# Substitutions in a minibinder against a bacterial CHRD domain-containing protein

The target is a bacterial CHRD domain-containing protein.

Target sequence: MRNLLLAAALLAALPALADSNRIRTRLSGAEEVPAVATRASGTFAAQLSSDRLSIEYELSFSGLQAPVTQAHIHVAQRDVNGGIVIWLCGSSSLPGPVGTPPCPQEGTVNGLITSANVLAVGAQQVGAGGLSAVLDAMRSGLAYVNVHTTASPGGEIRGQIGEGAFAPGT

Starting binder: QAEELLKRYLDANPLLKEFFREKLSERLIGQFISLIEEALAASDDDDDDDDEQDEAIDEIFKEFFPLSYKRYQEWAKKQ

Computed backbone of the complex, before any changes:
Amino acid sequence: MRNLLLAAALLAALPALADSNRIRTRLSGAEEVPAVATRASGTFAAQLSSDRLSIEYELSFSGLQAPVTQAHIHVAQRDVNGGIVIWLCGSSSLPGPVGTPPCPQEGTVNGLITSANVLAVGAQQVGAGGLSAVLDAMRSGLAYVNVHTTASPGGEIRGQIGEGAFAPGT
Amino acid sequence: QAEELLKRYLDANPLLKEFFREKLSERLIGQFISLIEEALAASDDDDDDDDEQDEAIDEIFKEFFPLSYKRYQEWAKKQ
Repeated sequence: MRNLLLAAALLAALPALADSNRIRTRLSGAEEVPAVATRASGTFAAQLSSDRLSIEYELSFSGLQAPVTQAHIHVAQRDVNGGIVIWLCGSSSLPGPVGTPPCPQEGTVNGLITSANVLAVGAQQVGAGGLSAVLDAMRSGLAYVNVHTTASPGGEIRGQIGEGAFAPGT
Repeated sequence: QAEELLKRYLDANPLLKEFFREKLSERLIGQFISLIEEALAASDDDDDDDDEQDEAIDEIFKEFFPLSYKRYQEWAKKQ
């Protein structure tokens, strides 16, 4: 165990590249489609593991105007709505896949995403378990984070994941 | 066995044990335990002592939960 894990950690650390393995984005109602008049805001931070097989995330938000029901990563370009590829949190009425953490009304939720967390979106040709396709979408600026409430079931606050996210090192 | 290794690792660091209890979800801890299980399966023939095992668990934490590890470090400075 020790020699294998230490060797793997050292090899993973060799590509000491720019912060392309980390992303941050802000969520607002102005980013919704259509826009939502809310003062609520949020932040999403995520970091890709060195082996590129898992993403740890933190989603924080406050000021939502109605009960929070769910939060996700979706695939679509800015100003377009797309399918759900990953659940970030759920509620008792909309719990998401088994193991989805509960959404707070305000505060922070944490989680770890692996290929097991990637849902199929057939209309967009994302296969179940297709983490590499989701990483490609994020890198291309084609993914966004969304928090939904009972008053805004299509989403109350949204933030696009910036182009260049999780780009492979050389 | 992975649960026992995690418990010993945390018992050796009371601040980290408190952080795990107060700040990490049961689901995320379960994923951590699963990673320890995978590492144990990959090294069944190793003759590891407790300190070597604790170091390996610490590397799993740093590598796969870097946001939580950073939060722990920042939180621990304030205690």

All structures and outcomes here are computed, and none has been tested experimentally.

Trial 1. The binder receives Arg27→Leu and Leu28→Phe in helix 3, and Leu67→Ala in helix 5. The starting design, our first reference, has no reliable placement on the target, so the old residues have no assignable partners. The variant comes out behind in the prediction. Its placement is also uncertain, leaving no contacts to explain why.

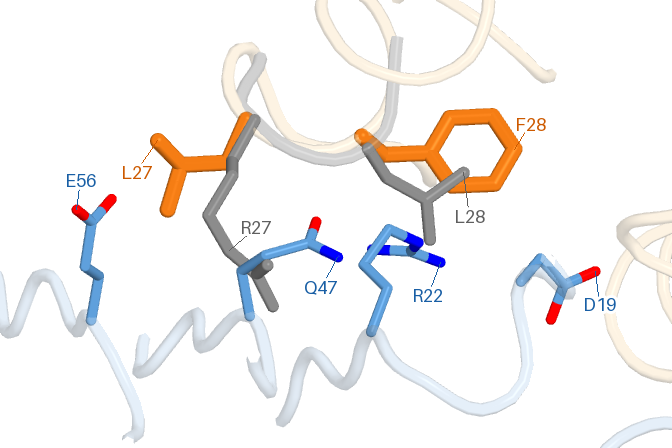
Arg27→Leu and Leu28→Phe near target Asp19, Arg22, Gln47 and Glu56, with old side chains gray, new ones orange and target residues blue. Each close-up shows one of several predicted models, with close polar atoms joined by dashes; some don't hold up in repeat predictions, and the text doesn't count them.

Trial 2. Glu63→Gln removes a charge from helix 4, and Phe65→Trp enlarges a ring in the following loop; neither old residue has known partners. The calculation disfavors the pair, again without settling on a binding mode.

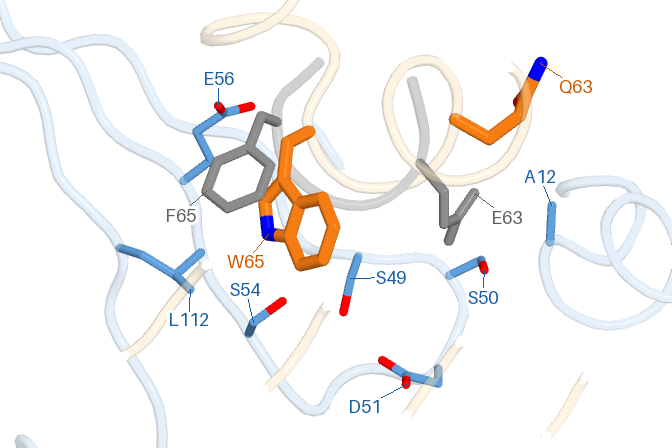
Glu63→Gln and Phe65→Trp near target Ala12, Ser49, Glu56 and Leu112.

Trial 3. Leu40→Ile, Glu63→Met and Leu67→Pro alter helices 3, 4 and 5, still with no established contacts. Predicted affinity decreases. Proline may disturb helix 5, but there is no dependable interface to inspect.

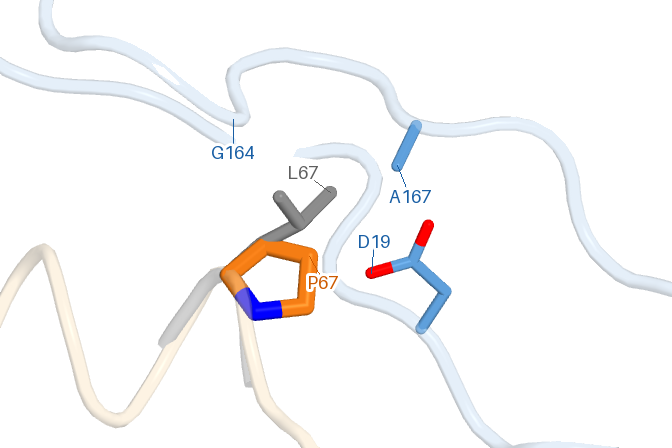
Leu67→Pro near target Asp19, Gly164 and Ala167.

Trial 4. Leu28→Thr and Glu38→Lys in helix 3 accompany Leu67→Phe, all replacing residues without defined partners. The set is predicted to strengthen binding greatly and becomes the reference. A definite pose emerges: Phe67 lies against the target's strands at Ala45–Gln47 and Glu56–Glu58, with its backbone hydrogen-bonded to Glu56. Lys38 rests on target Leu11, while Thr28 only grazes target Asn110–Leu112. A flat ring suits a surface of backbone and small side chains, making Phe67 the likeliest contributor, though it is not tested alone.

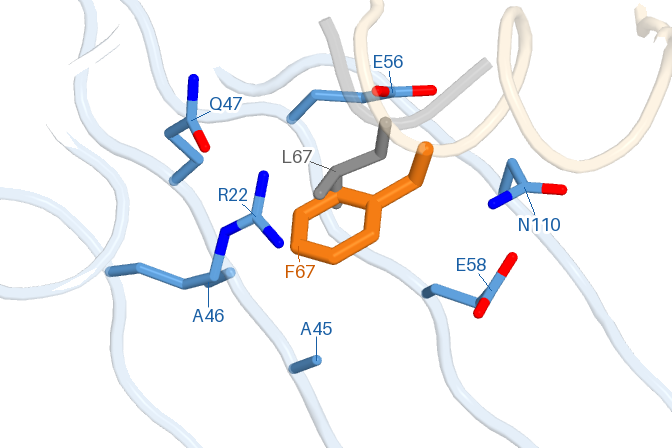
Leu67→Phe among target Ala45, Ala46, Gln47, Glu56 and Glu58.

Trial 5. The substitutions are Gln31→Tyr, Lys38→Glu and Asp50→Glu. Gln31 packs against target Leu112 and hydrogen-bonds to its backbone, Lys38 meets target Leu11, and Asp50 has no consistent partner. Predicted affinity decreases sharply, and the pose becomes unreliable. Losing the glutamine's bond or reversing the charge at 38 could be responsible.

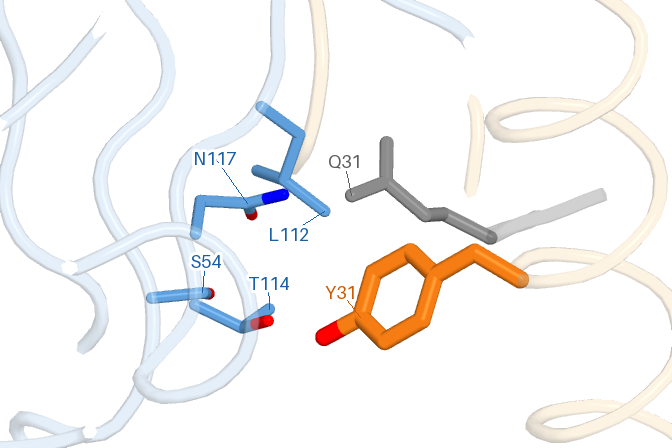
Gln31→Tyr superimposed on the reference pose, near target Ser54, Leu112 and Thr114.

Trial 6. Leu35→Ile joins Phe64→Ala and Pro66→Ala. Leu35 brushes target Leu11, Phe64 covers target Leu11, Ala12 and Ser49, and Pro66 sits on target Gln47 and Glu56. This combination is predicted to destabilize the complex severely, leaving no trustworthy placement. The alanines probably remove too much contact surface, and proline's rigidity at the start of helix 5 is also lost.

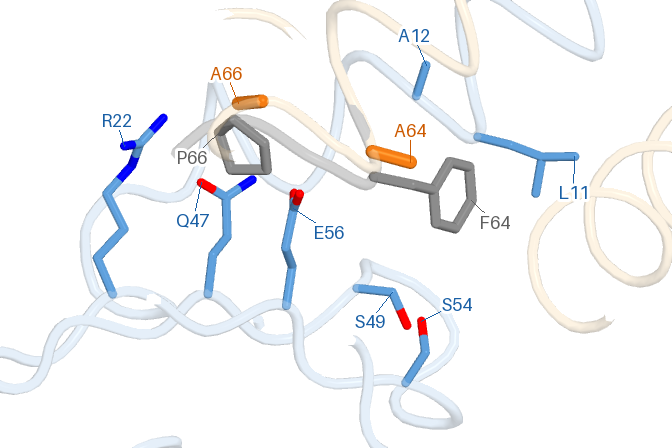
Phe64→Ala and Pro66→Ala near target Leu11, Ala12, Gln47 and Glu56.

Trial 7. Pro66→Ala, at the contact with target Gln47 and Glu56, now comes with Leu5→Phe and Arg27→Met. Binder Leu5 skims target Leu4, and Arg27 leans on target Gly99. The variant comes out far behind in the prediction, with no clear pose. Sharing this result with trial 6 suggests, without proving, that Pro66 matters.

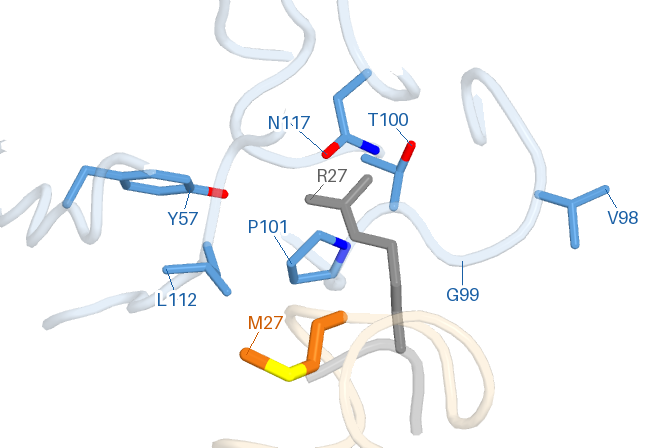
Arg27→Met superimposed on the reference pose, near target Gly99, Pro101 and Leu112.

Trial 8. Thr28→Gln and Glu63→Phe enlarge two side chains. Thr28 lightly touches target Asn110–Leu112, and Glu63 lies against target Ala12. The pair is predicted to weaken binding markedly, and the docking becomes uncertain. Crowding is possible, but these modest contacts do not explain the loss.

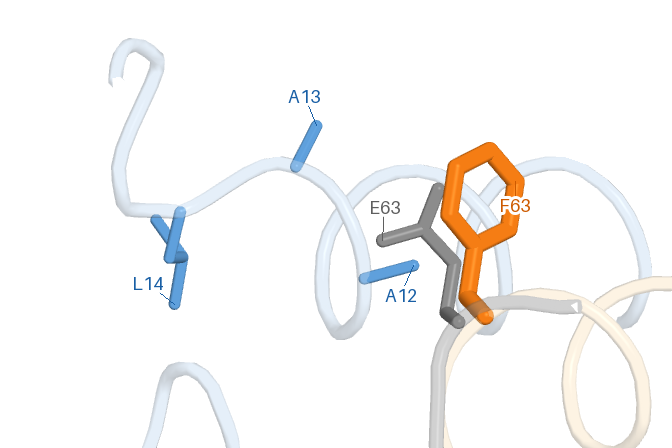
Glu63→Phe beside target Ala12, Ala13 and Leu14.

Trial 9. Gln53→Leu, Phe64→Gln and Phe67→Ala replace residues that meet, respectively, target Leu4, the Leu11/Ala12/Ser49 patch and the strands around Ala45 and Glu56. The calculation strongly disfavors the set and finds no dependable pose. Alanine cannot cover the surface beneath Phe67, which is a likely part of the cost.

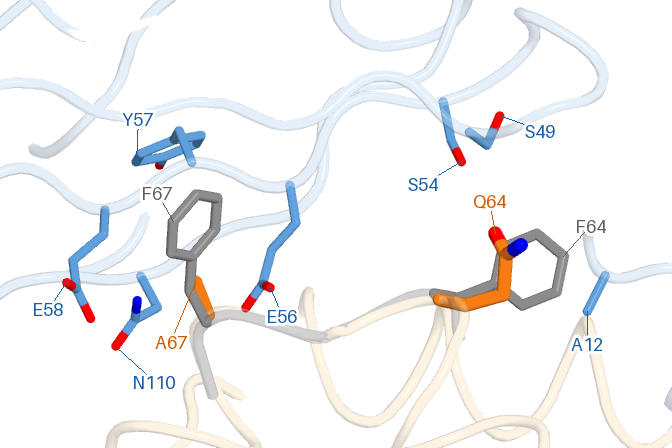
Phe67→Ala and Phe64→Gln superimposed on the reference pose, near target Ala12, Ser49, Glu56 and Glu58.

Trial 10. Phe67→Glu and Ser68→Gln change neighbors in helix 5. Phe67 covers the target's strands, while Ser68 hydrogen-bonds to target Glu56 through both backbone and side chain. Predicted affinity decreases steeply, and the binding mode dissolves. A carboxylate beside target Glu56 and Glu58 would probably be repelled, and glutamine may be too long to reproduce serine's bond.

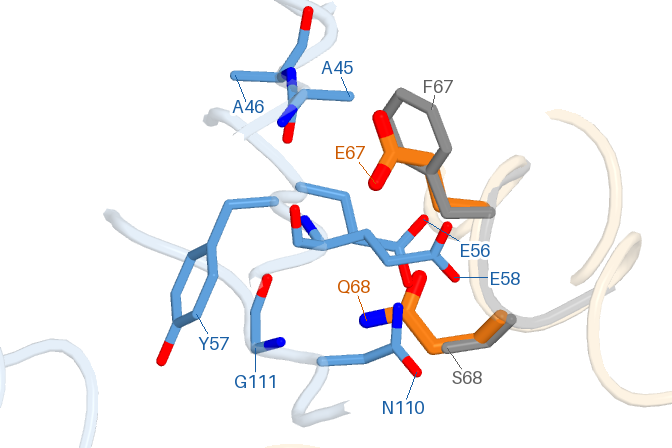
Phe67→Glu and Ser68→Gln superimposed on the reference pose, near target Glu56, Tyr57 and Glu58.

Trial 11. Ser43→Ala is paired with Phe64→Asn. Ser43, in a loop, brushes target Arg2–Leu4 and Ala7; Phe64 rests on target Leu11, Ala12 and Ser49. The pair is predicted to stabilize the complex greatly and becomes the reference. Ala43 keeps the same faint contacts, whereas Asn64 packs against target Ser49 and hydrogen-bonds to the backbone and side chain of target Ser50. Binder Arg27 also leaves target Gly99 to bond with the Leu112 backbone, Thr114 and Asn117, while Gln31 gives up its bond to that backbone. The short amide seems well matched to the serine loop, although the gain may also involve Ala43 and the repositioned arginine.

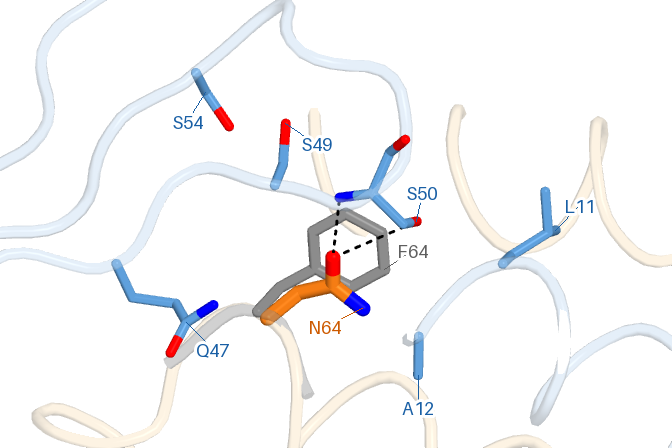
Phe64→Asn near target Leu11, Ala12, Ser49 and Ser50.

Trial 12. Arg27→Met is combined with Asp44→Thr. Arg27 bonds to target Leu112, Thr114 and Asn117, and Asp44 touches target Met1 while pairing backbones with Arg2. The prediction puts this variant far behind, without a reliable pose. Methionine has length but none of arginine's side-chain hydrogen-bond donors, a plausible cause that cannot be separated from the loop substitution.

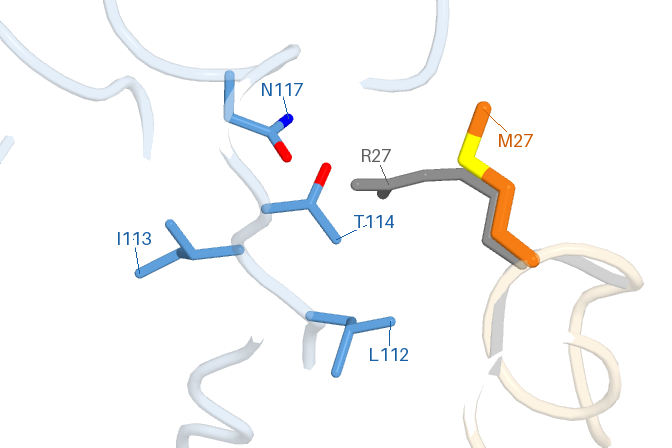
Arg27→Met superimposed on the reference pose, near target Leu112, Thr114 and Asn117.

Trial 13. Here we have Gln31→Phe and Asp45→Pro. Gln31 packs against target Ser54, Leu112 and Thr114; Asp45 touches target Met1 and pairs backbones with Arg2. Predicted affinity is essentially unchanged, and the reference stays. Phe31 meets target Leu53, Ser54 and Thr114, Pro45 has no lasting contact, and Ala43 takes over from Leu40 against target Leu4. Either both substitutions are tolerated, or the ring's packing offsets the lost backbone bond.

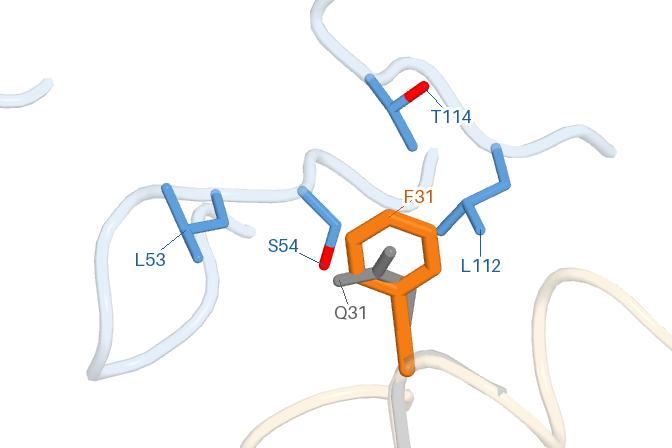
Gln31→Phe among target Leu53, Ser54, Leu112 and Thr114.

Trial 14. Glu63→Arg reverses a charge beside target Ala12, and Phe67→Met replaces the ring on the target's strands. The pair is predicted to weaken binding considerably. The binder shifts, with Arg63 meeting target Leu11 and Asp51. Met67 keeps most of the ring's partners but trades target Glu58 for Gln47, and Arg27 abandons its hydrogen-bond network for target Gly99 and Pro101. A flexible chain may fix the binder's orientation less well than a ring, though Arg63 could also drive the movement.

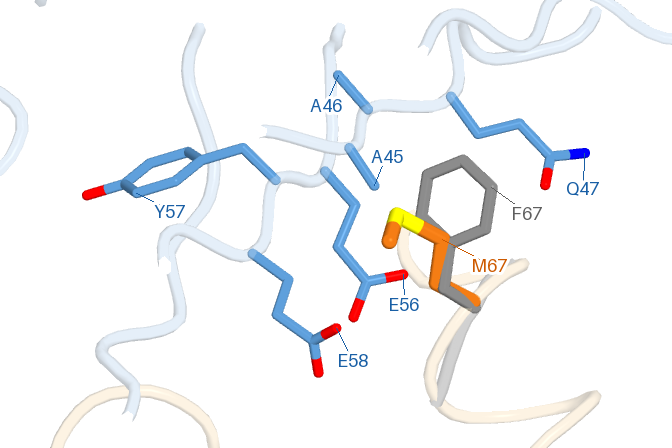
Phe67→Met near target Ala45, Gln47, Glu56 and Glu58.

Trial 15. Arg27→Pro, Ala42→Gly and Phe67→Ala affect the bonds to target Leu112, Thr114 and Asn117, a backbone bond to target Arg2, and the packing on the strands. The calculation heavily disfavors them, and no credible pose remains. Two apparent anchors disappear together, and proline and glycine may both unsettle helix 3.

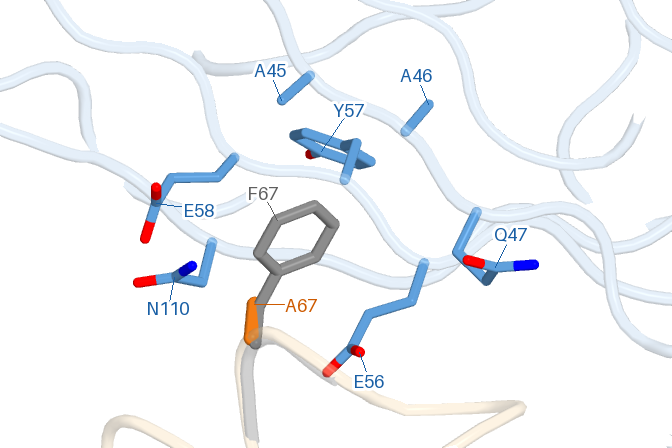
Phe67→Ala superimposed on the reference pose, near target Ala45, Ala46, Glu56 and Tyr57.

Trial 16. Ala39→Val and Ala43→Ser alter light contacts around target Leu4 and Ala7, while Asn64→Gln lengthens the amide bonded to target Ser50. Predicted affinity decreases substantially. Yet Val39 packs against target Leu4, Ala8 and Leu11, Ser43 meets Leu4, and Gln64 keeps the Ser50 bonds while adding one to the Leu11 backbone. Arg27, however, loses its bonds to target Leu112 and Thr114. The larger side chains may nudge helix 3 out of register, so extra local contact need not help.

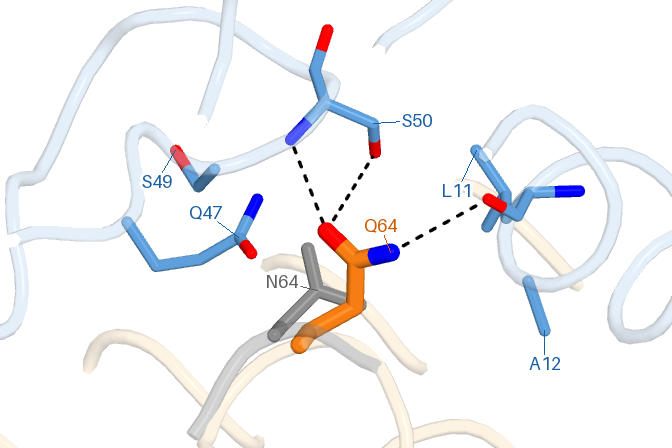
Asn64→Gln near target Leu11, Ser49 and Ser50.

Trial 17. Arg27→Gln shortens the residue bonded to target Leu112, Thr114 and Asn117. Asp48→Leu replaces a loop residue that touches target Asn3 and bonds to the Leu4 backbone. The pair is predicted to destabilize the complex strongly. The pose moves, placing Gln27 against target Gly99 and Pro101, and Leu48 against target Leu5 and Leu6. New hydrogen bonds elsewhere apparently cannot make up for those lost at both sites.

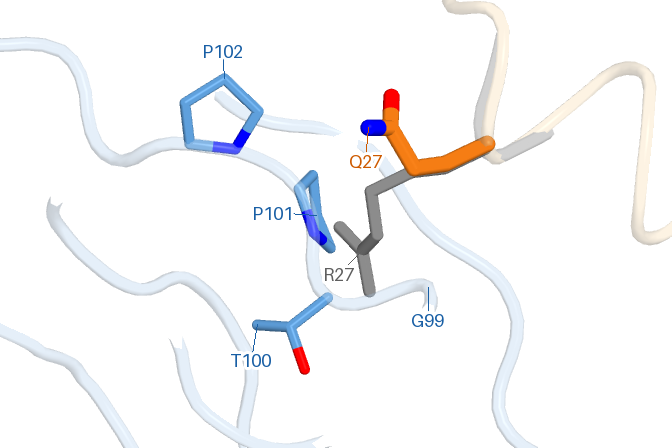
Arg27→Gln near target Gly99, Thr100, Pro101 and Pro102.

Trial 18. Arg27→Ser and Asn64→Phe replace the side chains bonded to target Leu112, Thr114 and Asn117 and to target Ser50, respectively. The variant comes out far behind in the prediction. Ser27 bonds to the target's Gly99 backbone, and Phe64 returns to target Leu11, Ala12 and Ser49. Both polar networks are gone, and Ala43, still present, does not preserve the predicted gain without them.

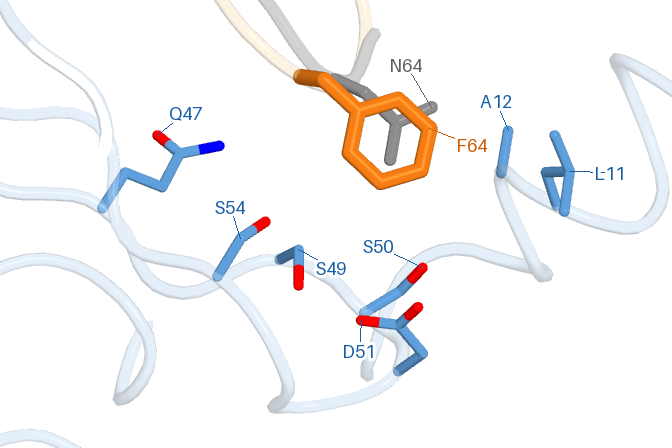
Asn64→Phe near target Leu11, Ala12, Ser49 and Ser50.

The best design is that of trial 11, predicted to bind far more strongly than the start. It carries Leu28→Thr, Glu38→Lys, Ser43→Ala, Phe64→Asn and Leu67→Phe.

Final binder: QAEELLKRYLDANPLLKEFFREKLSERTIGQFISLIEKALAAADDDDDDDDEQDEAIDEIFKENFPFSYKRYQEWAKKQ

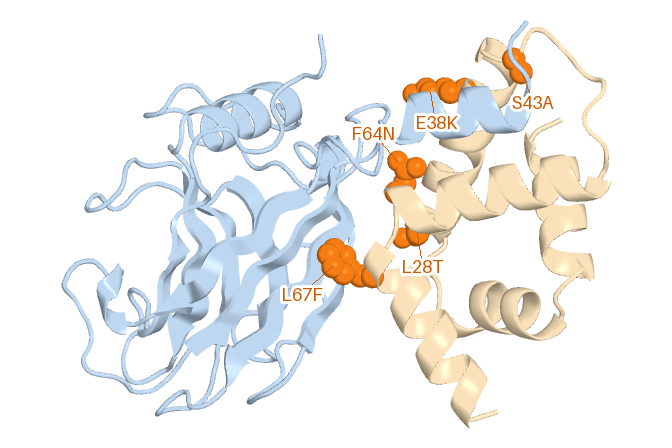
The final complex, with the target pale blue, the binder pale orange and the substituted side chains as orange spheres.

The predictions favor a binder with an aromatic ring at 67 on the target's Ala45–Ala46 and Glu56–Glu58 strands, flanked by a rigid Pro66 and a small hydrogen-bonding Ser68. They also favor a short amide at 64 for target Ser50, and a long donor, arginine, at 27 for target Leu112, Thr114 and Asn117. In the final model, binder Lys38 and Lys70 form salt bridges with target Asp51 and Glu58. Binder Leu40, Ala56 and Ile60 supply nonpolar packing along the target's N-terminal helix, while Ala42, Asp44 and Asp48 hydrogen-bond to its first residues.

Positions 31 and 45 appear more forgiving, at least when changed together. The calculation disfavors variants with small, flexible or acidic residues at 67, replacements for Arg27 or Asn64, or bulkier residues at 63. Since every trial combines substitutions, these preferences are inferences, but they point toward keeping the ring and both polar networks in place together.